Client: The target is a PRD domain-containing protein from Lactobacillaceae: MSGMDEPWLTEDVQKVLREAHHQAETADALAYVFKLMRQAEIEPTELQLVILINHVSEMVDRSITGEQLPAVEPEMFAGVSPVALNIAGQLVNHLGNLSDSEKYVVSIHFETALQNS

The starting nanobody, numbered sequentially along its chain, is: EVQLVESGGGVVQPGGSLRLSCAASGFTIDHYWLYWYRQAAGIERELIASIIESDYPTYVKSVKGRFTISRDNSENTMYLQMNSLRAEDTGLYYCATQNFRGRGEAGRKHWGQGTLVTVSS

Modelled complex:
Amino acid sequence: MSGMDEPWLTEDVQKVLREAHHQAETADALAYVFKLMRQAEIEPTELQLVILINHVSEMVDRSITGEQLPAVEPEMFAGVSPVALNIAGQLVNHLGNLSDSEKYVVSIHFETALQNS
Amino acid sequence: EVQLVESGGGVVQPGGSLRLSCAASGFTIDHYWLYWYRQAAGIERELIASIIESDYPTYVKSVKGRFTISRDNSENTMYLQMNSLRAEDTGLYYCATQNFRGRGEAGRKHWGQGTLVTVSS
């Protein structure tokens, strides 16, 4: 498990990592997400972060298995900022083997954190 | 037993308001994706509002600004506040929930039976 010396690690975050089906891959994905958020100055609340990392762990599972999220309607996401969509796209590309629906769904996590003051 | 029960439908004049409720039993909604759908006569159900992640609501264009989806986890209930109602809003309204983390049957949407909204003068 590498790249996990981030200041956001809490007991809840550590629990998600311990329970992940693919611990090494999830830890790598989280390190990448933390880097992207830090670069974009996105500061999620603790609750927002726990929700995000659970979702990322599930994205890692789907990336490995090839299972796909149900199709989403992109117009429902018209309110998501370009910044949030860009970060979501980078994460999806980093993990690979994920449907376009993954970009839209995970972008909500980044968007809600961006709306913090 | 998992159940969703809608209420609050009725007859209202154009420009009026209604508040729909969807009470859940057999599970807690706080970790679920939440949806409202509607179905006009002769048309397939359409998704109109959702809360999926982080309590961020999303809407189709036709209802955005007029309808508000919300949840109250302490009452295990979700709501749809419908304002500025129009004749084309007439239809059967369904709530639905989905455990995004579930697989197979556990990840399927659960549906209510629907509540009828009629907008007429």

Consultant: All structures and binding outcomes here are computed, not measured.

Client: Tell me whether S54L leaves predicted binding better or worse than at the start.

Consultant: Far better, making this mutant the running best. In CDR2, Ser54 only grazes the target's Ile51 and His109, whereas leucine rests against both and Ile108. It probably covers a greasy patch that small, polar serine leaves exposed.

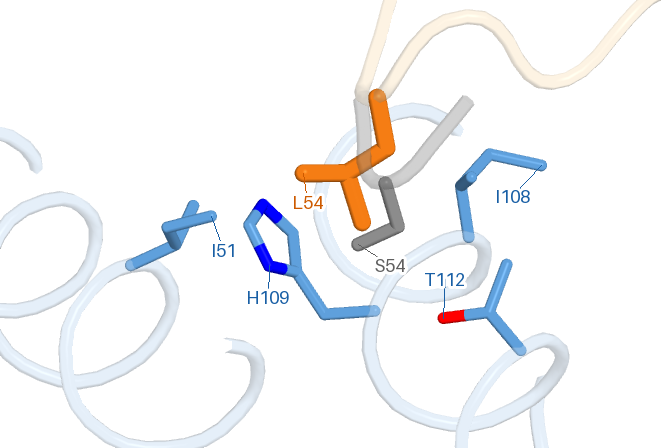
S54L, with the old side chain gray, the new one orange, and target Ile51, Ile108, His109 and Thr112 blue. These views use one predicted model apiece and draw its polar contacts as dashes; the text goes by what most predictions agree on, which may be fewer bonds.

Client: Is the I52L mutant expected to hold the target as well?

Consultant: No, far less well. Leucine keeps this CDR2 position's contact with target Phe77 and adds Ile108, but the binder's Glu53 loses target Val105 and Ile108. Moving the side chain's branch may disturb its neighbour.

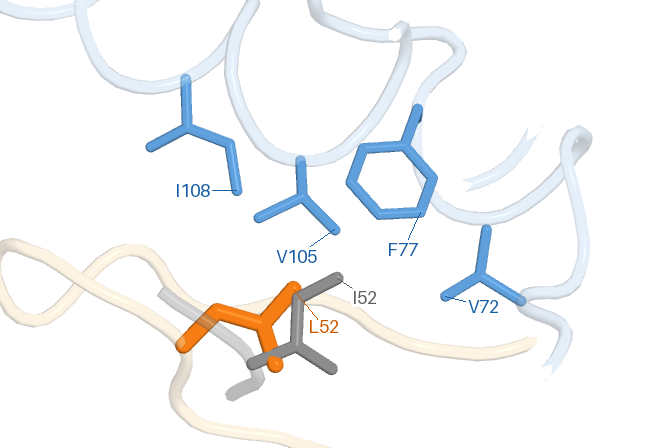
I52L beside target Val72, Phe77, Val105 and Ile108.

Client: Is I52M predicted to improve on the running best?

Consultant: No, it is a large step backward. Methionine also reaches target Ile108 while keeping Phe77, but the binder's Glu53 and Leu54 both lose that isoleucine, suggesting competition for space.

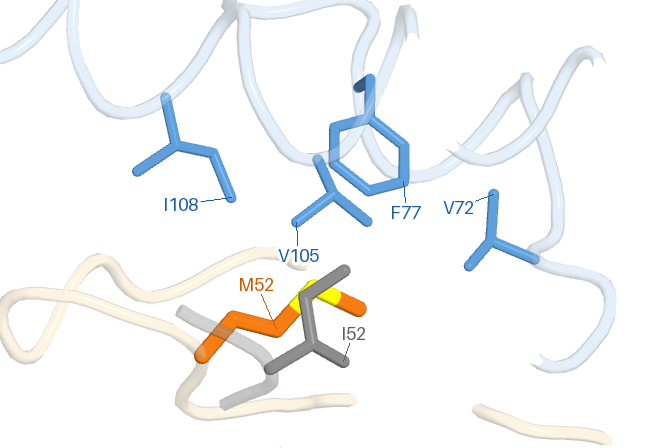
I52M beside target Val72, Phe77, Val105 and Ile108.

Client: Does L54I leave modelled binding better or worse?

Consultant: Worse. Isoleucine keeps target Ile108 and His109 but trades Ile51 for Thr112. It matches leucine in size, so shape is the likely difference.

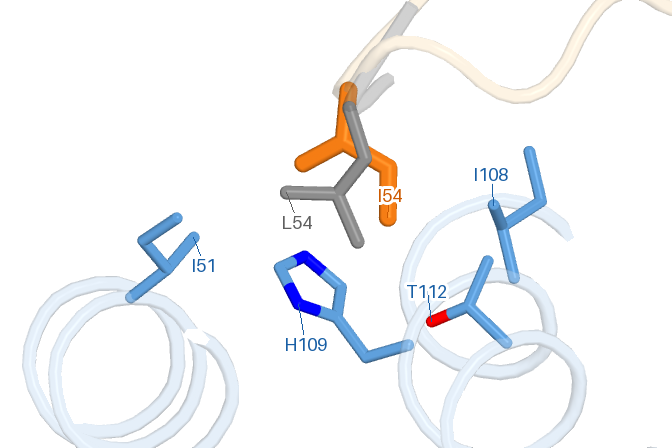
L54I among target Ile51, Ile108, His109 and Thr112.

Client: Does the L54V mutant hold on as well in the predictions?

Consultant: No, much less well. Of leucine's target partners, valine retains only His109, apparently being too short to reach Ile51 and Ile108. Leu54 stays in the binder.

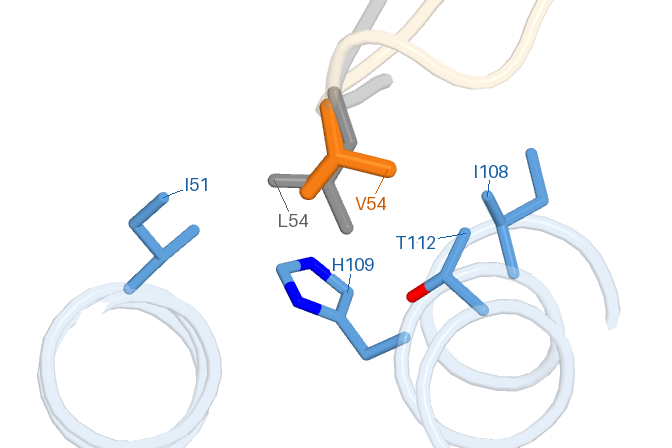
L54V among target Ile51, Ile108, His109 and Thr112.

Client: Is F100Y a predicted improvement?

Consultant: No, it is roughly equal, so phenylalanine stays. Either ring at this CDR3 position lies against target Pro70, and the added hydroxyl finds no new partner.

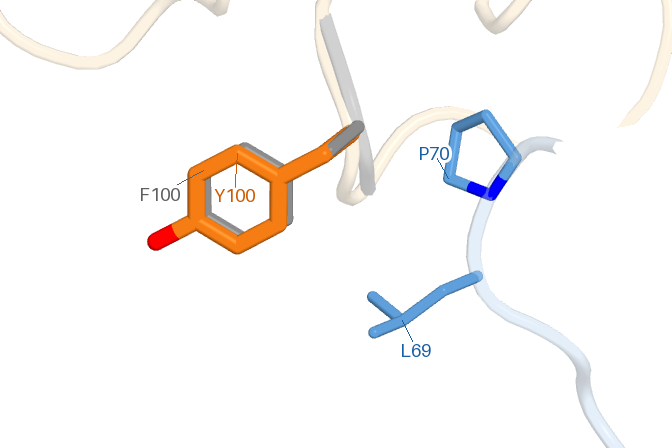
F100Y near target Leu69 and Pro70.

Client: Tell me whether T58L makes computed binding better or worse.

Consultant: Better, and it joins S54L in the running best. Thr58 in CDR2 touches target Met76, while leucine spans Met76 and Phe77. This added nonpolar contact seems to outweigh a lost salt bridge between binder Arg103 and target Glu67.

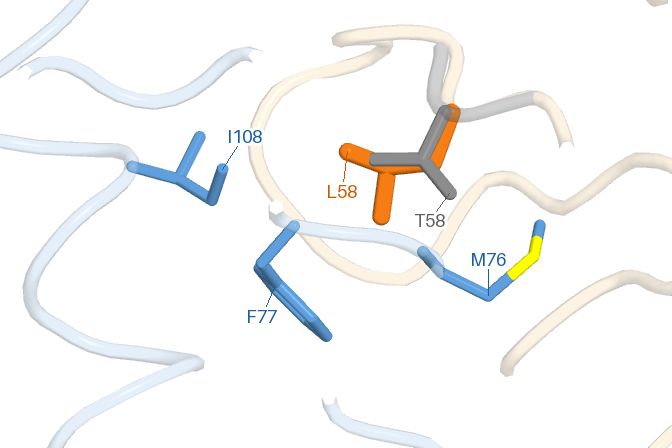
T58L with target Met76, Phe77 and Ile108.

Client: Is the I52F mutant expected to hold on as well as that?

Consultant: No, far less well. The pose shifts, and position 52 leaves target Phe77 for Ile108 and His109. Trp33 in the binder's CDR1 loses target Leu69, Pro70 and Val72. The ring may be too bulky for the earlier arrangement.

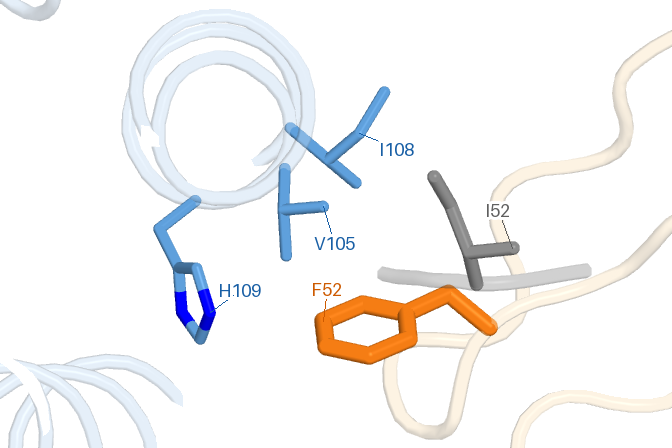
I52F, with the old binder laid onto the new pose, near target Val105, Ile108 and His109.

Client: Is R101Y predicted to improve on the running best?

Consultant: Yes, and it is carried forward with S54L and T58L. Arg101 in CDR3 forms a salt bridge with target Glu58; tyrosine gives that up to lie against His55 and Leu69. The binder's neighbouring Phe100 also gains target Val72 and Val105, so the ring may help seat the loop.

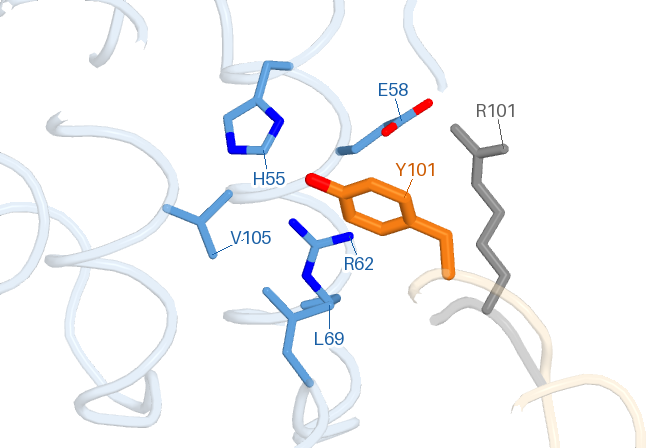
R101Y with target His55, Glu58, Arg62, Leu69 and Val105.

Client: Does Y101W leave predicted binding better or worse?

Consultant: Worse. Tryptophan keeps target His55 and Leu69 and adds Val105, but the binder's Glu53 loses its hydrogen bond to that histidine. The larger ring's extra contact probably fails to repay the loss.

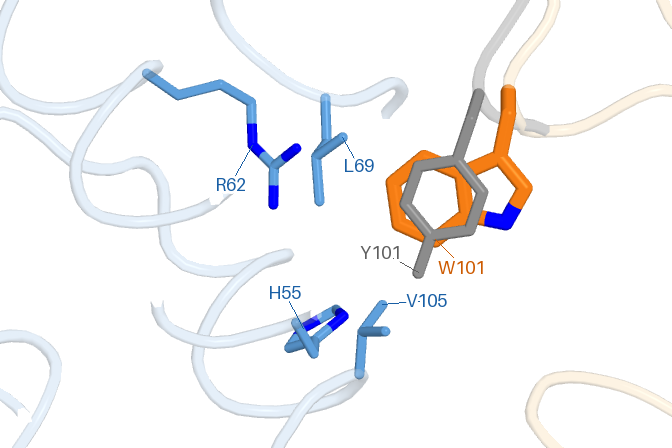
Y101W with target His55, Arg62, Leu69 and Val105.

Client: Does the modelled F100V mutant still hold on as well?

Consultant: No, much less well. Phenylalanine now spreads over target Leu69, Pro70, Val72 and Val105, whereas valine reaches only Pro70. Being hydrophobic seems insufficient without the ring's breadth.

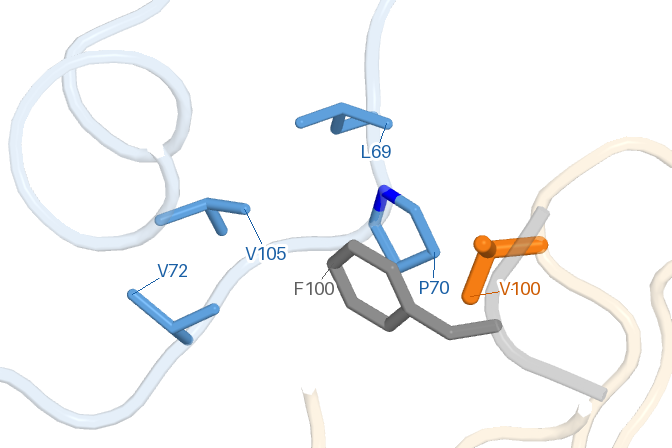
F100V against target Leu69, Pro70, Val72 and Val105.

Client: Is E53D expected to be an improvement?

Consultant: No, a large step backward. Glu53 in CDR2 hydrogen-bonds to target His55 and His109 while lying along Val105 and Ile108. Aspartate bonds to target Thr112 instead, in a shifted pose. It has the same charge but is a carbon shorter, and probably cannot bridge the histidines.

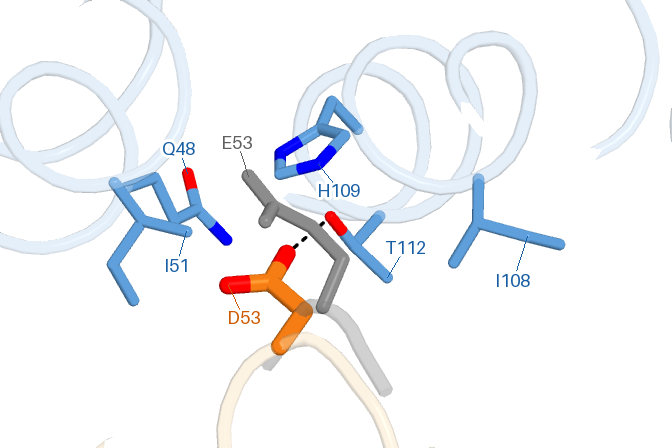
E53D, with the old binder laid onto the new pose, near target Gln48, Ile51, Ile108, His109 and Thr112.

Client: Tell me whether E53H makes computed binding better or worse.

Consultant: Far worse. Histidine still touches target Val105, Ile108 and His109, but a hydrogen bond to the Val105 backbone replaces those to His55 and His109. Filling the space apparently cannot substitute for a well-placed carboxylate.

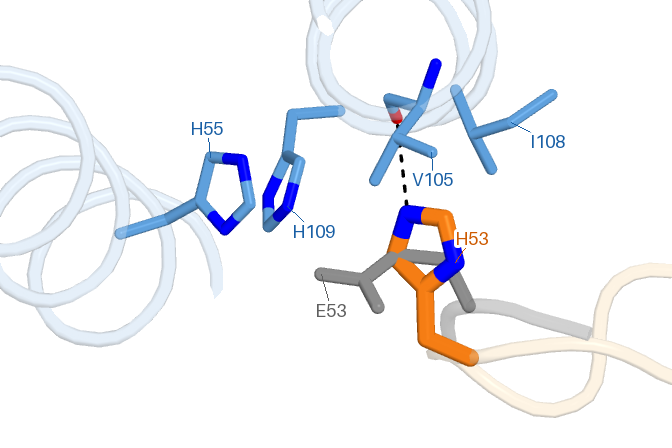
E53H among target His55, Val105, Ile108 and His109.

Client: With Leu58 and Tyr101 now in the binder, is F100Y expected to hold on as well?

Consultant: No, less well this time. Tyrosine keeps target Leu69 and Pro70 but loses Val72 and Val105, whose nonpolar surface may disfavor a hydroxyl. Phenylalanine lacks those valine contacts in the earlier comparison, which could explain why the same mutation is neutral there.

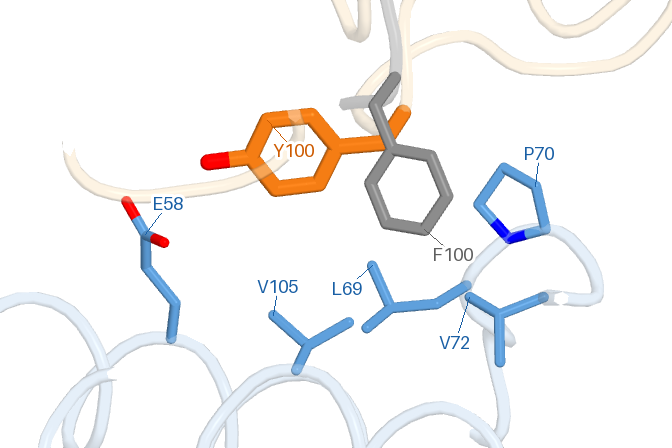
F100Y with target Glu58, Leu69, Pro70, Val72 and Val105.

Client: Is L54A predicted to beat the running best?

Consultant: No, it falls far behind. Alanine hardly reaches target Ile108 and His109, where leucine sits snugly, and binder Phe100 loses target Pro70 and Val72. As with serine and valine, short reach is the likely problem.

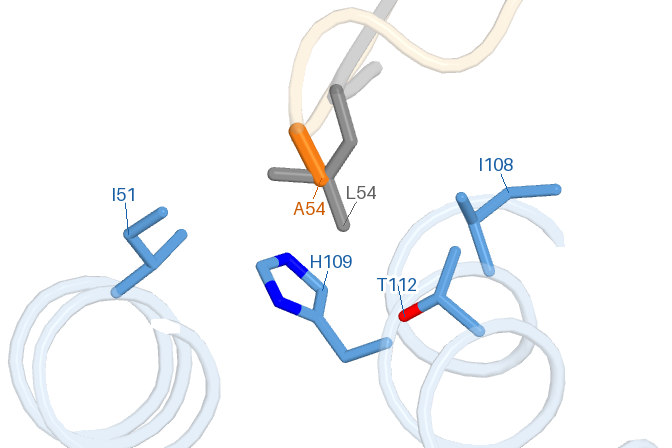
L54A among target Ile51, Ile108, His109 and Thr112.

Client: Does F100L leave modelled binding better or worse?

Consultant: Far worse. Leucine keeps none of the ring's contacts steadily, and binder Tyr101 comes away from target His55 and Leu69. The adjacent CDR3 rings appear to support each other.

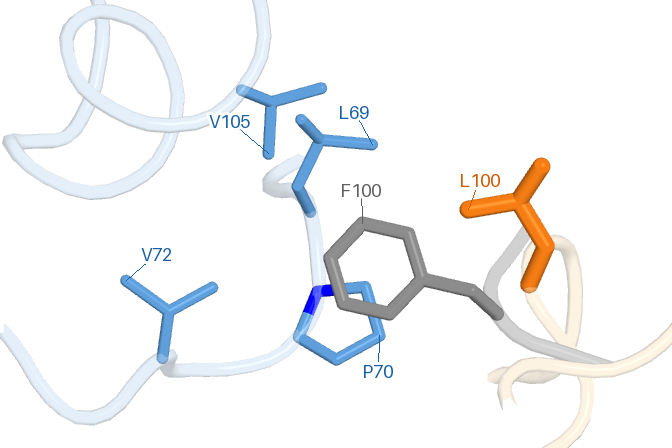
F100L near target Leu69, Pro70, Val72 and Val105.

Client: Is the Y59F mutant expected to hold on as well as before?

Consultant: Yes, about as well, and the running best is unchanged. Either ring at this CDR2 position merely brushes target Met76, so the hydroxyl seems to matter little.

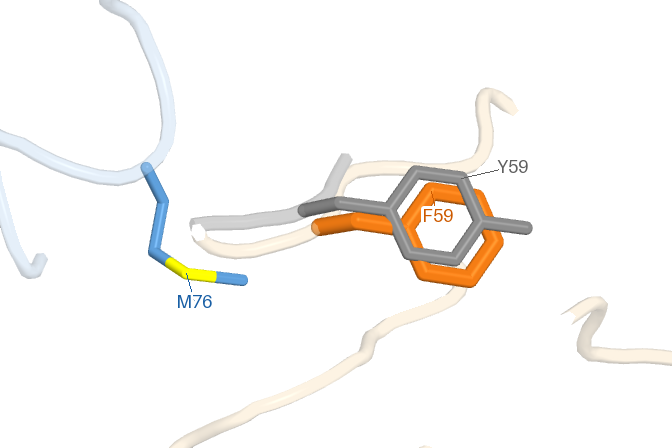
Y59F near target Met76.

Client: Is I52Y a predicted improvement?

Consultant: No, a large step backward. Tyrosine keeps target Phe77 and Ile108 and adds Val72, but the binder's Glu53, Phe100 and Tyr101 lose target Ile108, Val72 and His55, respectively. Its bulk seems to unseat other useful side chains.

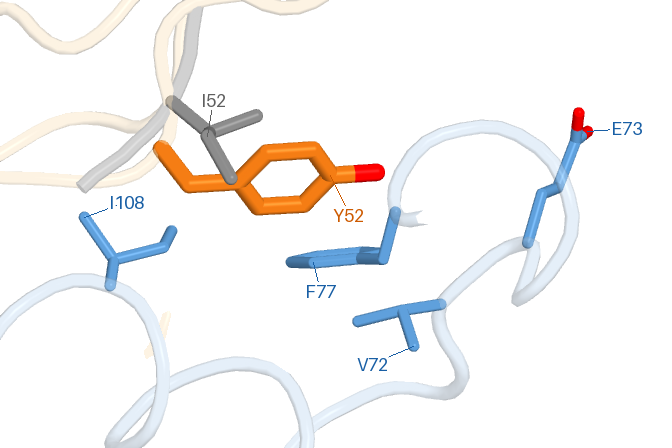
I52Y beside target Val72, Glu73, Phe77 and Ile108.

Client: Which design ranks best overall?

Consultant: The mutant combining S54L, T58L and R101Y, which has a confidently modelled interface and is predicted to bind far better than the start: EVQLVESGGGVVQPGGSLRLSCAASGFTIDHYWLYWYRQAAGIERELIASIIELDYPLYVKSVKGRFTISRDNSENTMYLQMNSLRAEDTGLYYCATQNFYGRGEAGRKHWGQGTLVTVSS

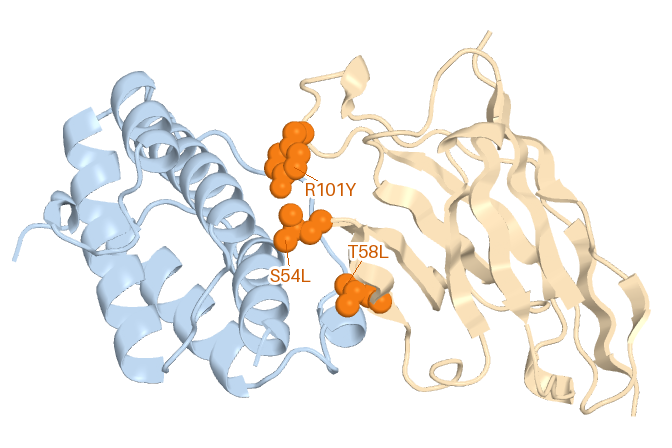
The final complex, with the target pale blue, the binder pale orange, and the S54L, T58L and R101Y side chains as orange spheres.

Client: What does this target want from a binder?

Consultant: The predictions favor closely fitted hydrophobic side chains around a precise polar contact. In CDR2, that means Glu53 bridging target His55 and His109, Ile52 against target Phe77 and Ile108, Leu54 over target Ile108 and His109, and Leu58 across target Met76 and Phe77. In CDR3, they favor Phe100 on target Leu69, Pro70, Val72 and Val105, with Tyr101 against target His55 and Leu69.

The binder's Trp33, Leu47, Tyr56 and Val60 add surrounding contacts, and its Arg103 pairs with target Glu67 again in the final model, though no mutant tests these positions.

The predictions disfavor replacing the binder's Glu53 with aspartate or histidine, shortening or rebranching Leu54, removing or hydroxylating the Phe100 ring, and enlarging Tyr101. At position 52, leucine, methionine, phenylalanine and tyrosine all fare far worse despite reaching new target residues, so a new contact has to be weighed against what the rest of the binder gives up.